Designing an antibody Fv against an SCP2 domain

The target is an SCP2 sterol-binding domain-containing protein from Robertmurraya, and the sequence here may be just one domain of it. The binding site spans a few strands, their adjoining loops and the edge of a helix. All structures and binding effects below come from computation, not from experiment.

Target: MLVELQKTVNEWNNRSHLLPFLKKASTVICIKSEDEVFFIHISKGNVELLLEGNHHIDAQLQGKKDHLLSLLRGEFKLRQAMVSNLVTLQASFRTTLYLETMFFLVKPYKLVDNI

Starting Fv: VH: EVQLQQSGGELAKPGASVKMSCKSSGYTFMKHIIHWAKQAAGAGLEWIGYINPLNGKAAYNAAFKGKATLAADKSSSTAYMAAAALTSEDSAVYYCARSRQGYLDYWGQGTTLTVSS VL: DVLMTQAPLTLPVSLGDQASISCRSSQALQSKNIKDGLEWYLQKPGQSPALLIYKVSNRYSGVPDRFSGSGSGTDFTLKISRVEAEDLGVYYCFQSAYDSRTFGGGTKLEIK

Structure prediction before any mutation:
């Protein structure tokens, strides 16, 4: 899961069109599988992958490792994964919409699904 | 099983430098921060700092800034601590420990450093 | 830096006694780094330190239930309900709530 998380974080940092969207956010996301926990910190236009927890988290995204990997690879949209119970997201409505947008914008070609 | 294997004991002269190693096995090295601690003879534990193997960033106790340098080598799953300008006050056992969510769940066996003329 | 103060420095006990070790921080351990970042370690004679309690009150895997941790804010306690010979050694509290970590000075548990 670490490799795919690092790729996703790198893509968020390297896409210049995301910078205005990132600059306005201060968000900590806990990513949890059955045996692994990671944290993503969005602050001041930067995204950082963290190995250890923050005192405060704004969102917890939880699921089986394979489902989280599929999401990180852009094999389905975050909304689709939540509706299908492949992942669960514990967050405010505003944070949920923010995260749905962040995942969609990083993988637009792979996320286009004619279902 | 998780193991942290530290390098052998060191004998050094005042003013010299030393580099000791902490080789990890039984887990993914990149997933855990490595901490270092000092314990002089008859004394308590003193936190030196940590190295994050994912991004190469280190943090230090202010007392060890300029004394200690922490590094990690991803390809060998090994953390290193170097100490410079050694004095007799640097004589101690040095431990490495693996961090999980802030707590140190596995410790190395320690490396004894003796600084004498 | 957060100062961690342990008491007592030496705790003589008889086997089967209850033991209580205090740890006090100079600042509340409710930072934005690691929530409830207060741990207890035991260093048995001639050994490396070993984790007993993490995040104030959670026993690490394999730690007997005679060990319990409690506390909040600046005041923390480790209790041993019935001391056994294998419990002898030096106990350290450790804060990871702040980026600059700190050990307590240690409490030596010994037999009278």
């Amino acid at each position: 899961m670490l490799v795919e998380l690092q790729k996703t974080v790198n893509e968020w940092n390297n896409r210049s069109h995301l910078l205005p969207f990132l600059k306005k956010a201060s968000t900590v996301i806990c990513i949890k599988s059955e045996d692994e926990v990671f944290f993503i910190h969005i602050s001041k236009g930067n995204v950082e992958l963290l190995l250890e927890g923050n005192h405060h988290i704004d969102a917890q995204l939880q699921g089986k490792k394979d489902h989280l990997l599929s999401l990180l690879r852009g094999e389905f949209k975050l909304r689709q994964a939540m509706v299908s119970n492949l992942v669960t997201l514990q967050a405010s409505f505003r944070t949920t919409l923010y995260l749905e947008t962040m995942f969609f914008l990083v993988k637009p070609y792979k996320l286009v699904d004619n279902i | 099983e998780v193991q942290l294997q530290q390098s052998g004991g060191e004998l050094a002269k005042p003013g010299a430098s030393v580099k000791m190693s902490c080789k990890s096995s039984g887990y993914t090295f990149m997933k855990h921060i490595i901490h270092w601690a000092k314990q002089a003879a008859g004394a308590g534990l003193e936190w030196i700092g940590y190295i994050n193997p994912l991004n190469g960033k280190a943090a230090y106790n202010a007392a060890f800034k300029g004394k200690a340098t922490l590094a990690a080598d991803k390809s060998s799953s090994t953390a290193y601590m170097a100490a410079a300008a050694l004095t007799s006050e640097d004589s101690a056992v040095y431990y490495c420990a693996r961090s999980r969510q802030g707590y140190l769940d596995y410790w190395g066996q320690g490396t004894t450093l003796t600084v004498s003329s | 830096d957060v100062l961690m103060t342990q008491a007592p420095l030496t705790l003589p006990v008889s086997l089967g006694d209850q033991a209580s070790i205090s740890c006090r921080s100079s600042q509340a351990l409710q930072s934005k780094n690691i929530k409830d970042g207060l741990e207890w370690y035991l260093q048995k004679p001639g050994q490396s330190p070993a984790l007993l309690i993490y995040k104030v009150s959670n026993r690490y895997s394999g730690v007997p239930d005679r060990f319990s941790g409690s506390g909040s804010g600046t005041d923390f306690t480790l209790k041993i309900s019935r001391v056994e010979a294998e419990d002898l050694g030096v106990y350290y509290c450790f804060q990871s709530a702040y980026d600059s970590r700190t050990f307590g000075g240690g409490t030596k548990l010994e037999i009278k």

Binder residues are marked VH or VL and numbered sequentially along each chain. Residues without a chain mark belong to the target.

At the start, CDR-H1 and CDR-H2 lie against target L2, F38, L49 and L51 and form salt bridges with E36 and E48. Target E52 hydrogen-bonds to CDR-H3 and pairs with VL R101. Each round edits the baseline, the best design so far, and is compared with it.

1. What does VH N55S + VH G102N + VL K32R do? VH N55 in CDR-H2 grazes target E48, the backbone of VH G102 in CDR-H3 hydrogen-bonds to E52, and VL K32 in CDR-L1 brushes N54 and H55. The variant is far less likely to bind, by the model, and is dropped. It has no reliable pose. Adding a side chain beside E52 may crowd that contact, but no edit is tested alone here.

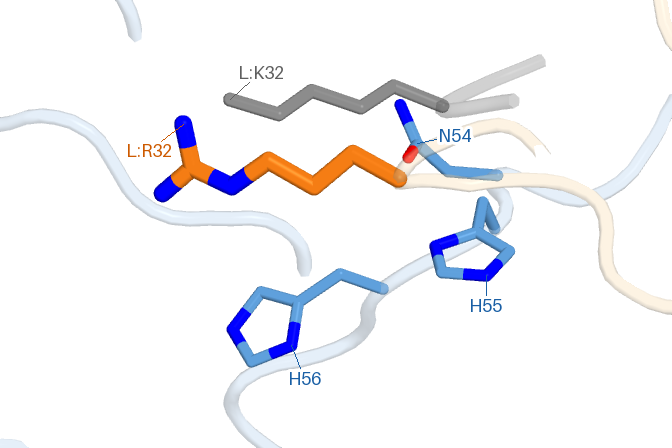
VL K32R near target N54, H55 and H56, with the old side chain gray, the new one orange and target residues blue. The close-ups each come from a single predicted structure, whose polar contacts are dashed; the text counts only contacts that most of the models share.

2. How does VH K31R + VH G102P + VL K35D fare? VH K31 in CDR-H1 rests on target L2 and F38 and pairs with E36, though it lies near the like-charged K65. VH G102 bonds to E52, and VL K35 in CDR-L1 has no lasting contact. The set is predicted to diminish binding sharply and is discarded. No dependable complex emerges. Proline lacks a backbone NH and restricts the loop, which makes it a suspect, though the other edits may contribute.

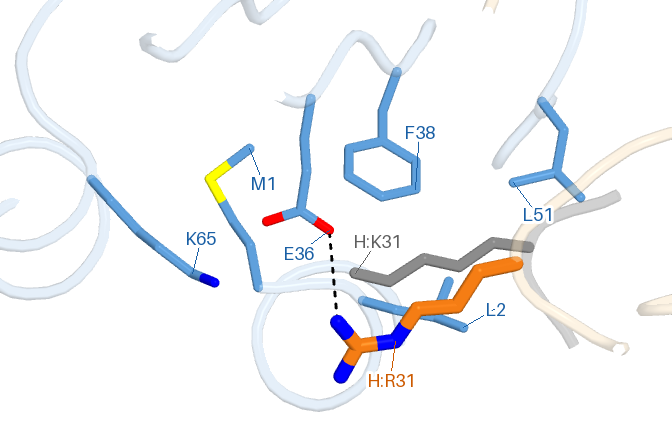
VH K31R with target M1, L2, E36, F38, L51 and K65.

3. What about VL S31L + VL N33R, both in CDR-L1? VL S31 has no stable contact, and VL N33 skims target G53, N54 and H55. Predicted binding is about unchanged, so the baseline stays. VL L31 remains unengaged and VL R33 only grazes I57 and D58. Elsewhere VH N52 meets L51 and VL Y98 meets H55, apparently without net benefit.

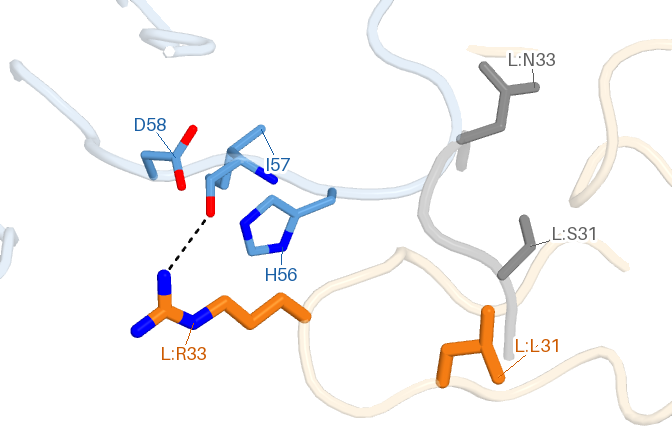
VL N33R and VL S31L with target H56, I57 and D58.

4. What happens with VH G102H alone? The glycine holds target E52 through its backbone. This variant is less likely to bind, by the model, and is set aside. Its placement is uncertain. The loop probably needs glycine's small size or backbone freedom here, which would also fit rounds 1 and 2.

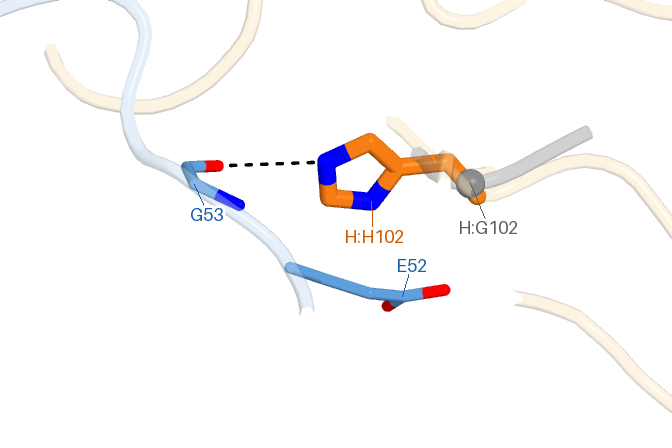
VH G102H beside target E52 and G53.

5. Where does VH K31Q + VH K57R lead? VH K31 touches target L2 and F38 and pairs with E36, while VH K57 in CDR-H2 pairs with E48. The edits are predicted to diminish binding greatly, and the baseline stands. The model cannot place the variant with confidence. Glutamine gives up a positive charge and arginine reshapes one, so either salt bridge might suffer.

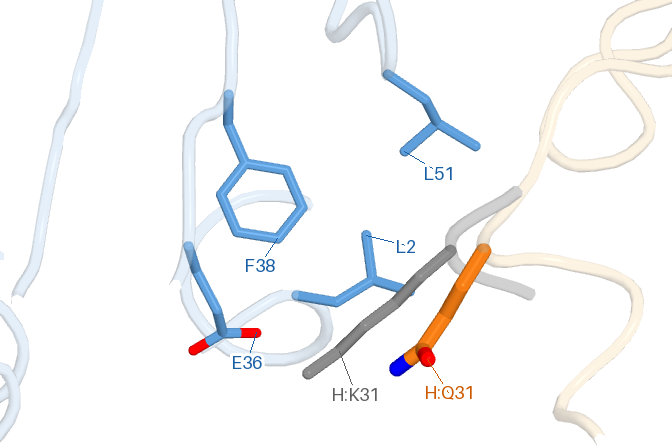
VH K31Q with target L2, E36, F38 and L51.

6. What is the effect of VH M30T? This CDR-H1 methionine makes only glancing contact with target L2 and L51. By the model, the variant is much less likely to bind, and it is not kept. No trustworthy pose results, and such faint contacts do not explain so large a loss. A short, polar, beta-branched residue may support the loop less well than a longer nonpolar one.

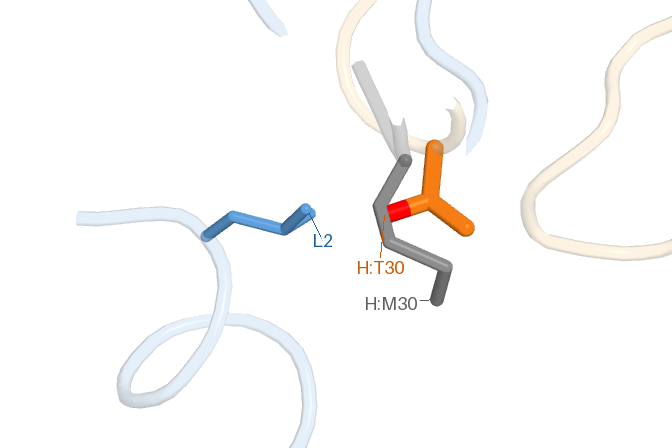
VH M30T near target L2.

7. What comes of VL N33L + VL D36T in CDR-L1? VL N33 skims target G53 to H55, and VL D36 has no persistent contact. The pair is predicted to boost binding and becomes the baseline. VL L33 lies against I57, D58, A59 and Q90, while VL T36 stays unengaged. VL I34 also reaches I57, and VL S31 sits on H55 and hydrogen-bonds to its backbone. VH K31 moves away from F38 and K65. A nonpolar side chain plausibly suits I57 better than asparagine or arginine, but removing the aspartate's charge may also help.

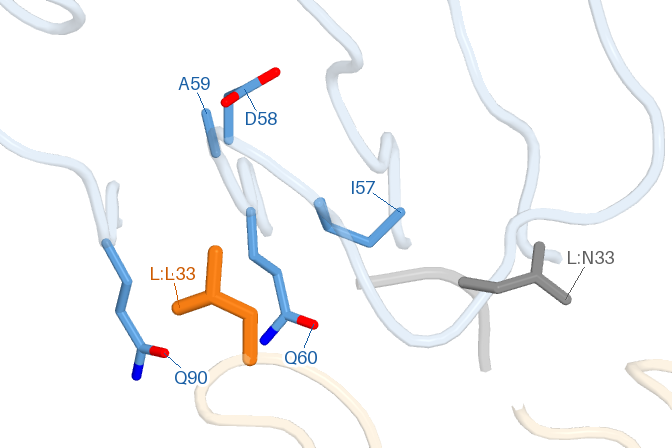
VL N33L with target I57, D58, A59, Q60 and Q90.

8. What does VH N52Y do in CDR-H2? The asparagine lightly touches target L51. The edit is predicted to diminish binding severely and is dropped. With no firm pose to inspect, one can only infer that the ring is too bulky for the space beside the target strand.

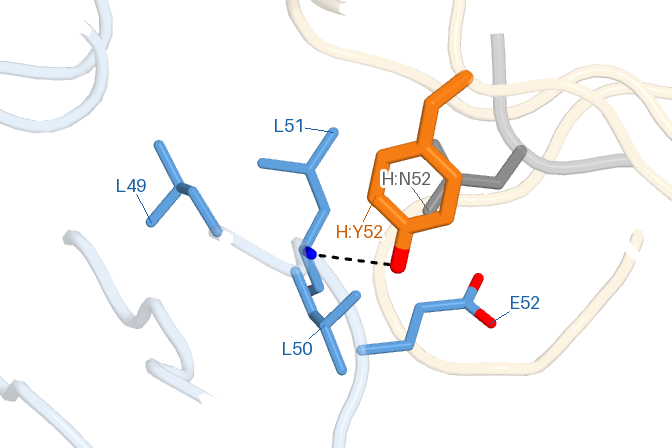
VH N52Y with target L49, L50, L51 and E52.

9. How does VH I33H fare in CDR-H1? The isoleucine rests against target L51 and E52. This variant is more likely to bind, by the model, and is carried forward. VH H33 contacts L50, L51 and E52, and hydrogen-bonds to E52 and the L51 backbone. VH H35 now bonds to E52, and VH N52 to E48 and the L49 backbone. VH K31 lets go of L2 and E36, and VH K57 loses its salt bridge with E48. Histidine can both fill space and satisfy polar groups, and the resulting network seems to outweigh those losses.

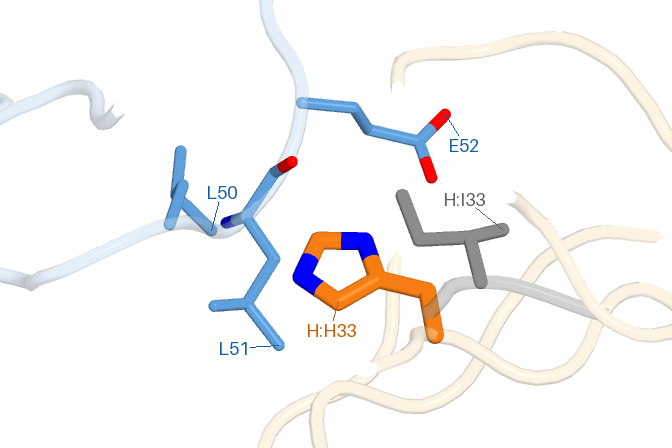
VH I33H with target L50, L51 and E52.

10. What follows from VH H33I + VL S31T + VL R101N? VH H33 has the contacts just described, VL S31 holds target H55, and VL R101 in CDR-L3 pairs with E52. The variant is far less likely to bind, by the model, and the baseline is retained. No reliable pose is found. Undoing round 9 probably costs something, and asparagine cannot replace arginine's charge beside E52, but each edit's share is unknown.

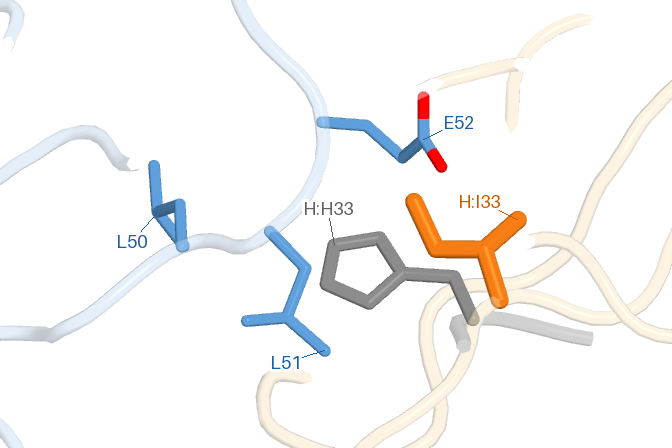
VH H33I with target L50, L51 and E52.

11. What about VH G102K + VL A97Y + VL Y98N? VH G102 now only brushes target E52. In CDR-L3, VL A97 and VL Y98 both lie against H55, and VL A97 hydrogen-bonds to it through its backbone. The set is predicted to diminish binding steeply and is discarded. Its pose is unresolved. Larger residues at VH 102 and VL 97 could crowd the interface, and VL 98 loses the ring that met H55.

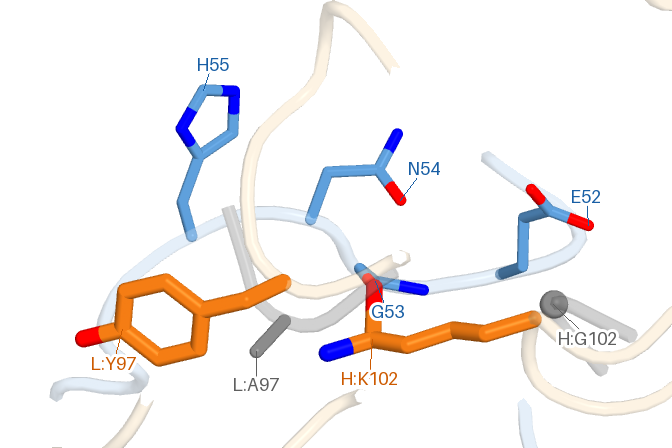
VL A97Y and VH G102K with target E52, G53, N54 and H55.

12. Where does VH R100K + VL I34G + VL S100P lead? VL I34 in CDR-L1 contacts target F39, N54 and I57. VH R100 in CDR-H3 and VL S100 in CDR-L3 have no lasting contacts. Together the edits are predicted to boost binding, and they enter the baseline. None of the new residues holds the target, and VL D99 loses a hydrogen bond to N54, so contacts do not explain the gain. Glycine and proline may favor useful loop shapes.

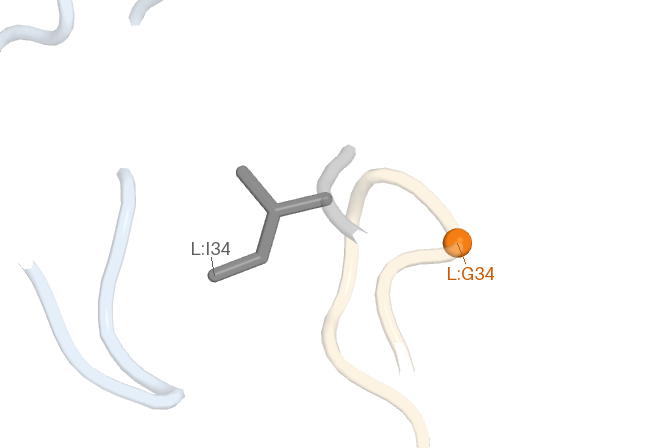
VL I34G, with no target residue close enough to be drawn.

13. What does VH M30L + VL K32N + VL L33Y do? VH M30 grazes target L2 and L51, VL K32 has no stable contact, and VL L33 rests on I57. By the model, this variant is more likely to bind, and it becomes the baseline. VH L30 keeps the same light touch. VL N32 makes a backbone-to-backbone hydrogen bond with H55, lies against and bonds to H56, and bonds to the I57 backbone. VL Y33 covers F39 and I57 and hydrogen-bonds to the N54 backbone. The VL edits seem to match this loop's mix of polar and nonpolar groups, though neither is tested alone.

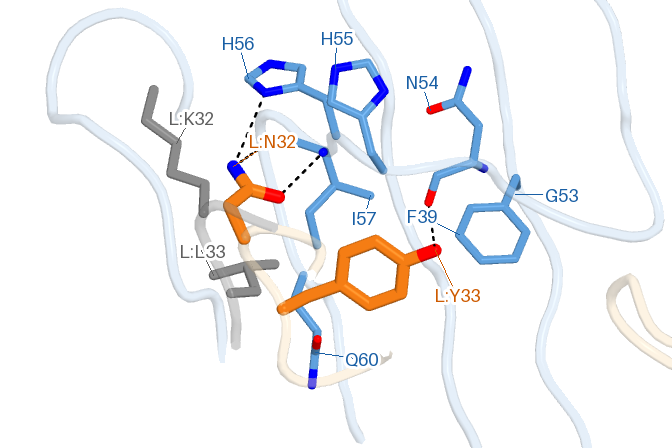
VL L33Y and VL K32N with target F39, G53, N54, H55, H56, I57 and Q60.

14. What is the effect of VH K57N + VL A97S? VH K57 now only skims target N46 and E48, and the VL A97 backbone bonds to H55. Predicted binding holds roughly level, so the baseline stays. VH N57 touches and hydrogen-bonds to E48. VL S97 keeps the backbone-to-backbone bond with H55 but loses the other hydrogen bond to it. These changes may cancel, or each may matter little.

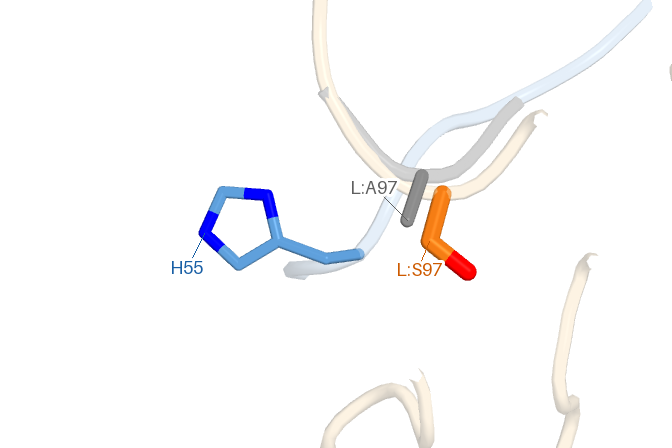
VL A97S beside target H55.

The best design is the one from round 13. It carries VH M30L + I33H + R100K and VL K32N + N33Y + I34G + D36T + S100P. By the model, it is far more likely to bind than the start, and its interface is predicted with confidence.

Final Fv: VH: EVQLQQSGGELAKPGASVKMSCKSSGYTFLKHHIHWAKQAAGAGLEWIGYINPLNGKAAYNAAFKGKATLAADKSSSTAYMAAAALTSEDSAVYYCARSKQGYLDYWGQGTTLTVSS VL: DVLMTQAPLTLPVSLGDQASISCRSSQALQSNYGKTGLEWYLQKPGQSPALLIYKVSNRYSGVPDRFSGSGSGTDFTLKISRVEAEDLGVYYCFQSAYDPRTFGGGTKLEIK

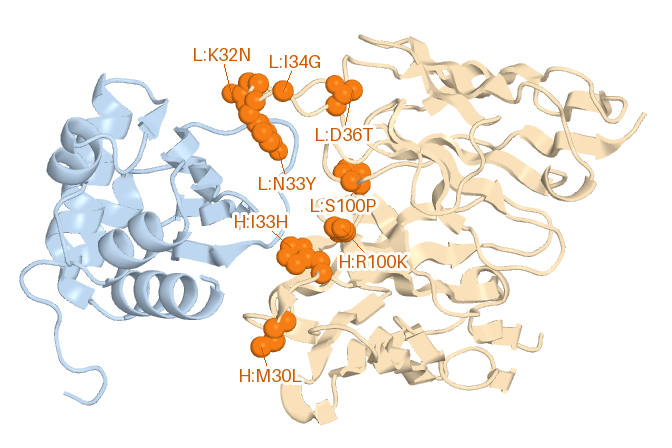
The final complex, with the target pale blue, the binder pale orange and side chains that differ from the start as orange spheres.

What does this target want? The predictions favor surrounding target E52 with hydrogen-bond donors and a positive charge: VH H33, VH H35, VH S99 and VL R101. The histidine at VH 33 has the clearest support, since it is tested alone. Along the adjoining strand, they favor compact polar residues at VH 52 and VH 55 for E48, with nonpolar VH P53 and VH L54 over the leucine patch of L2, L49 and L51.

At the target's N54 to I57 loop, the favored design uses asparagine at VL 32 for hydrogen bonds and a large hydrophobic residue, here tyrosine, at VL 33 to cover F39 and I57. VL S31, VL A97 and VL Y98 hold H55. The starting salt bridges to E36 and E48 appear dispensable once the network around E52 forms. The predictions argue against replacing VH G102, putting a bulky ring at VH 52 or placing threonine at VH 30, and, less directly, against removing the charge of VL R101.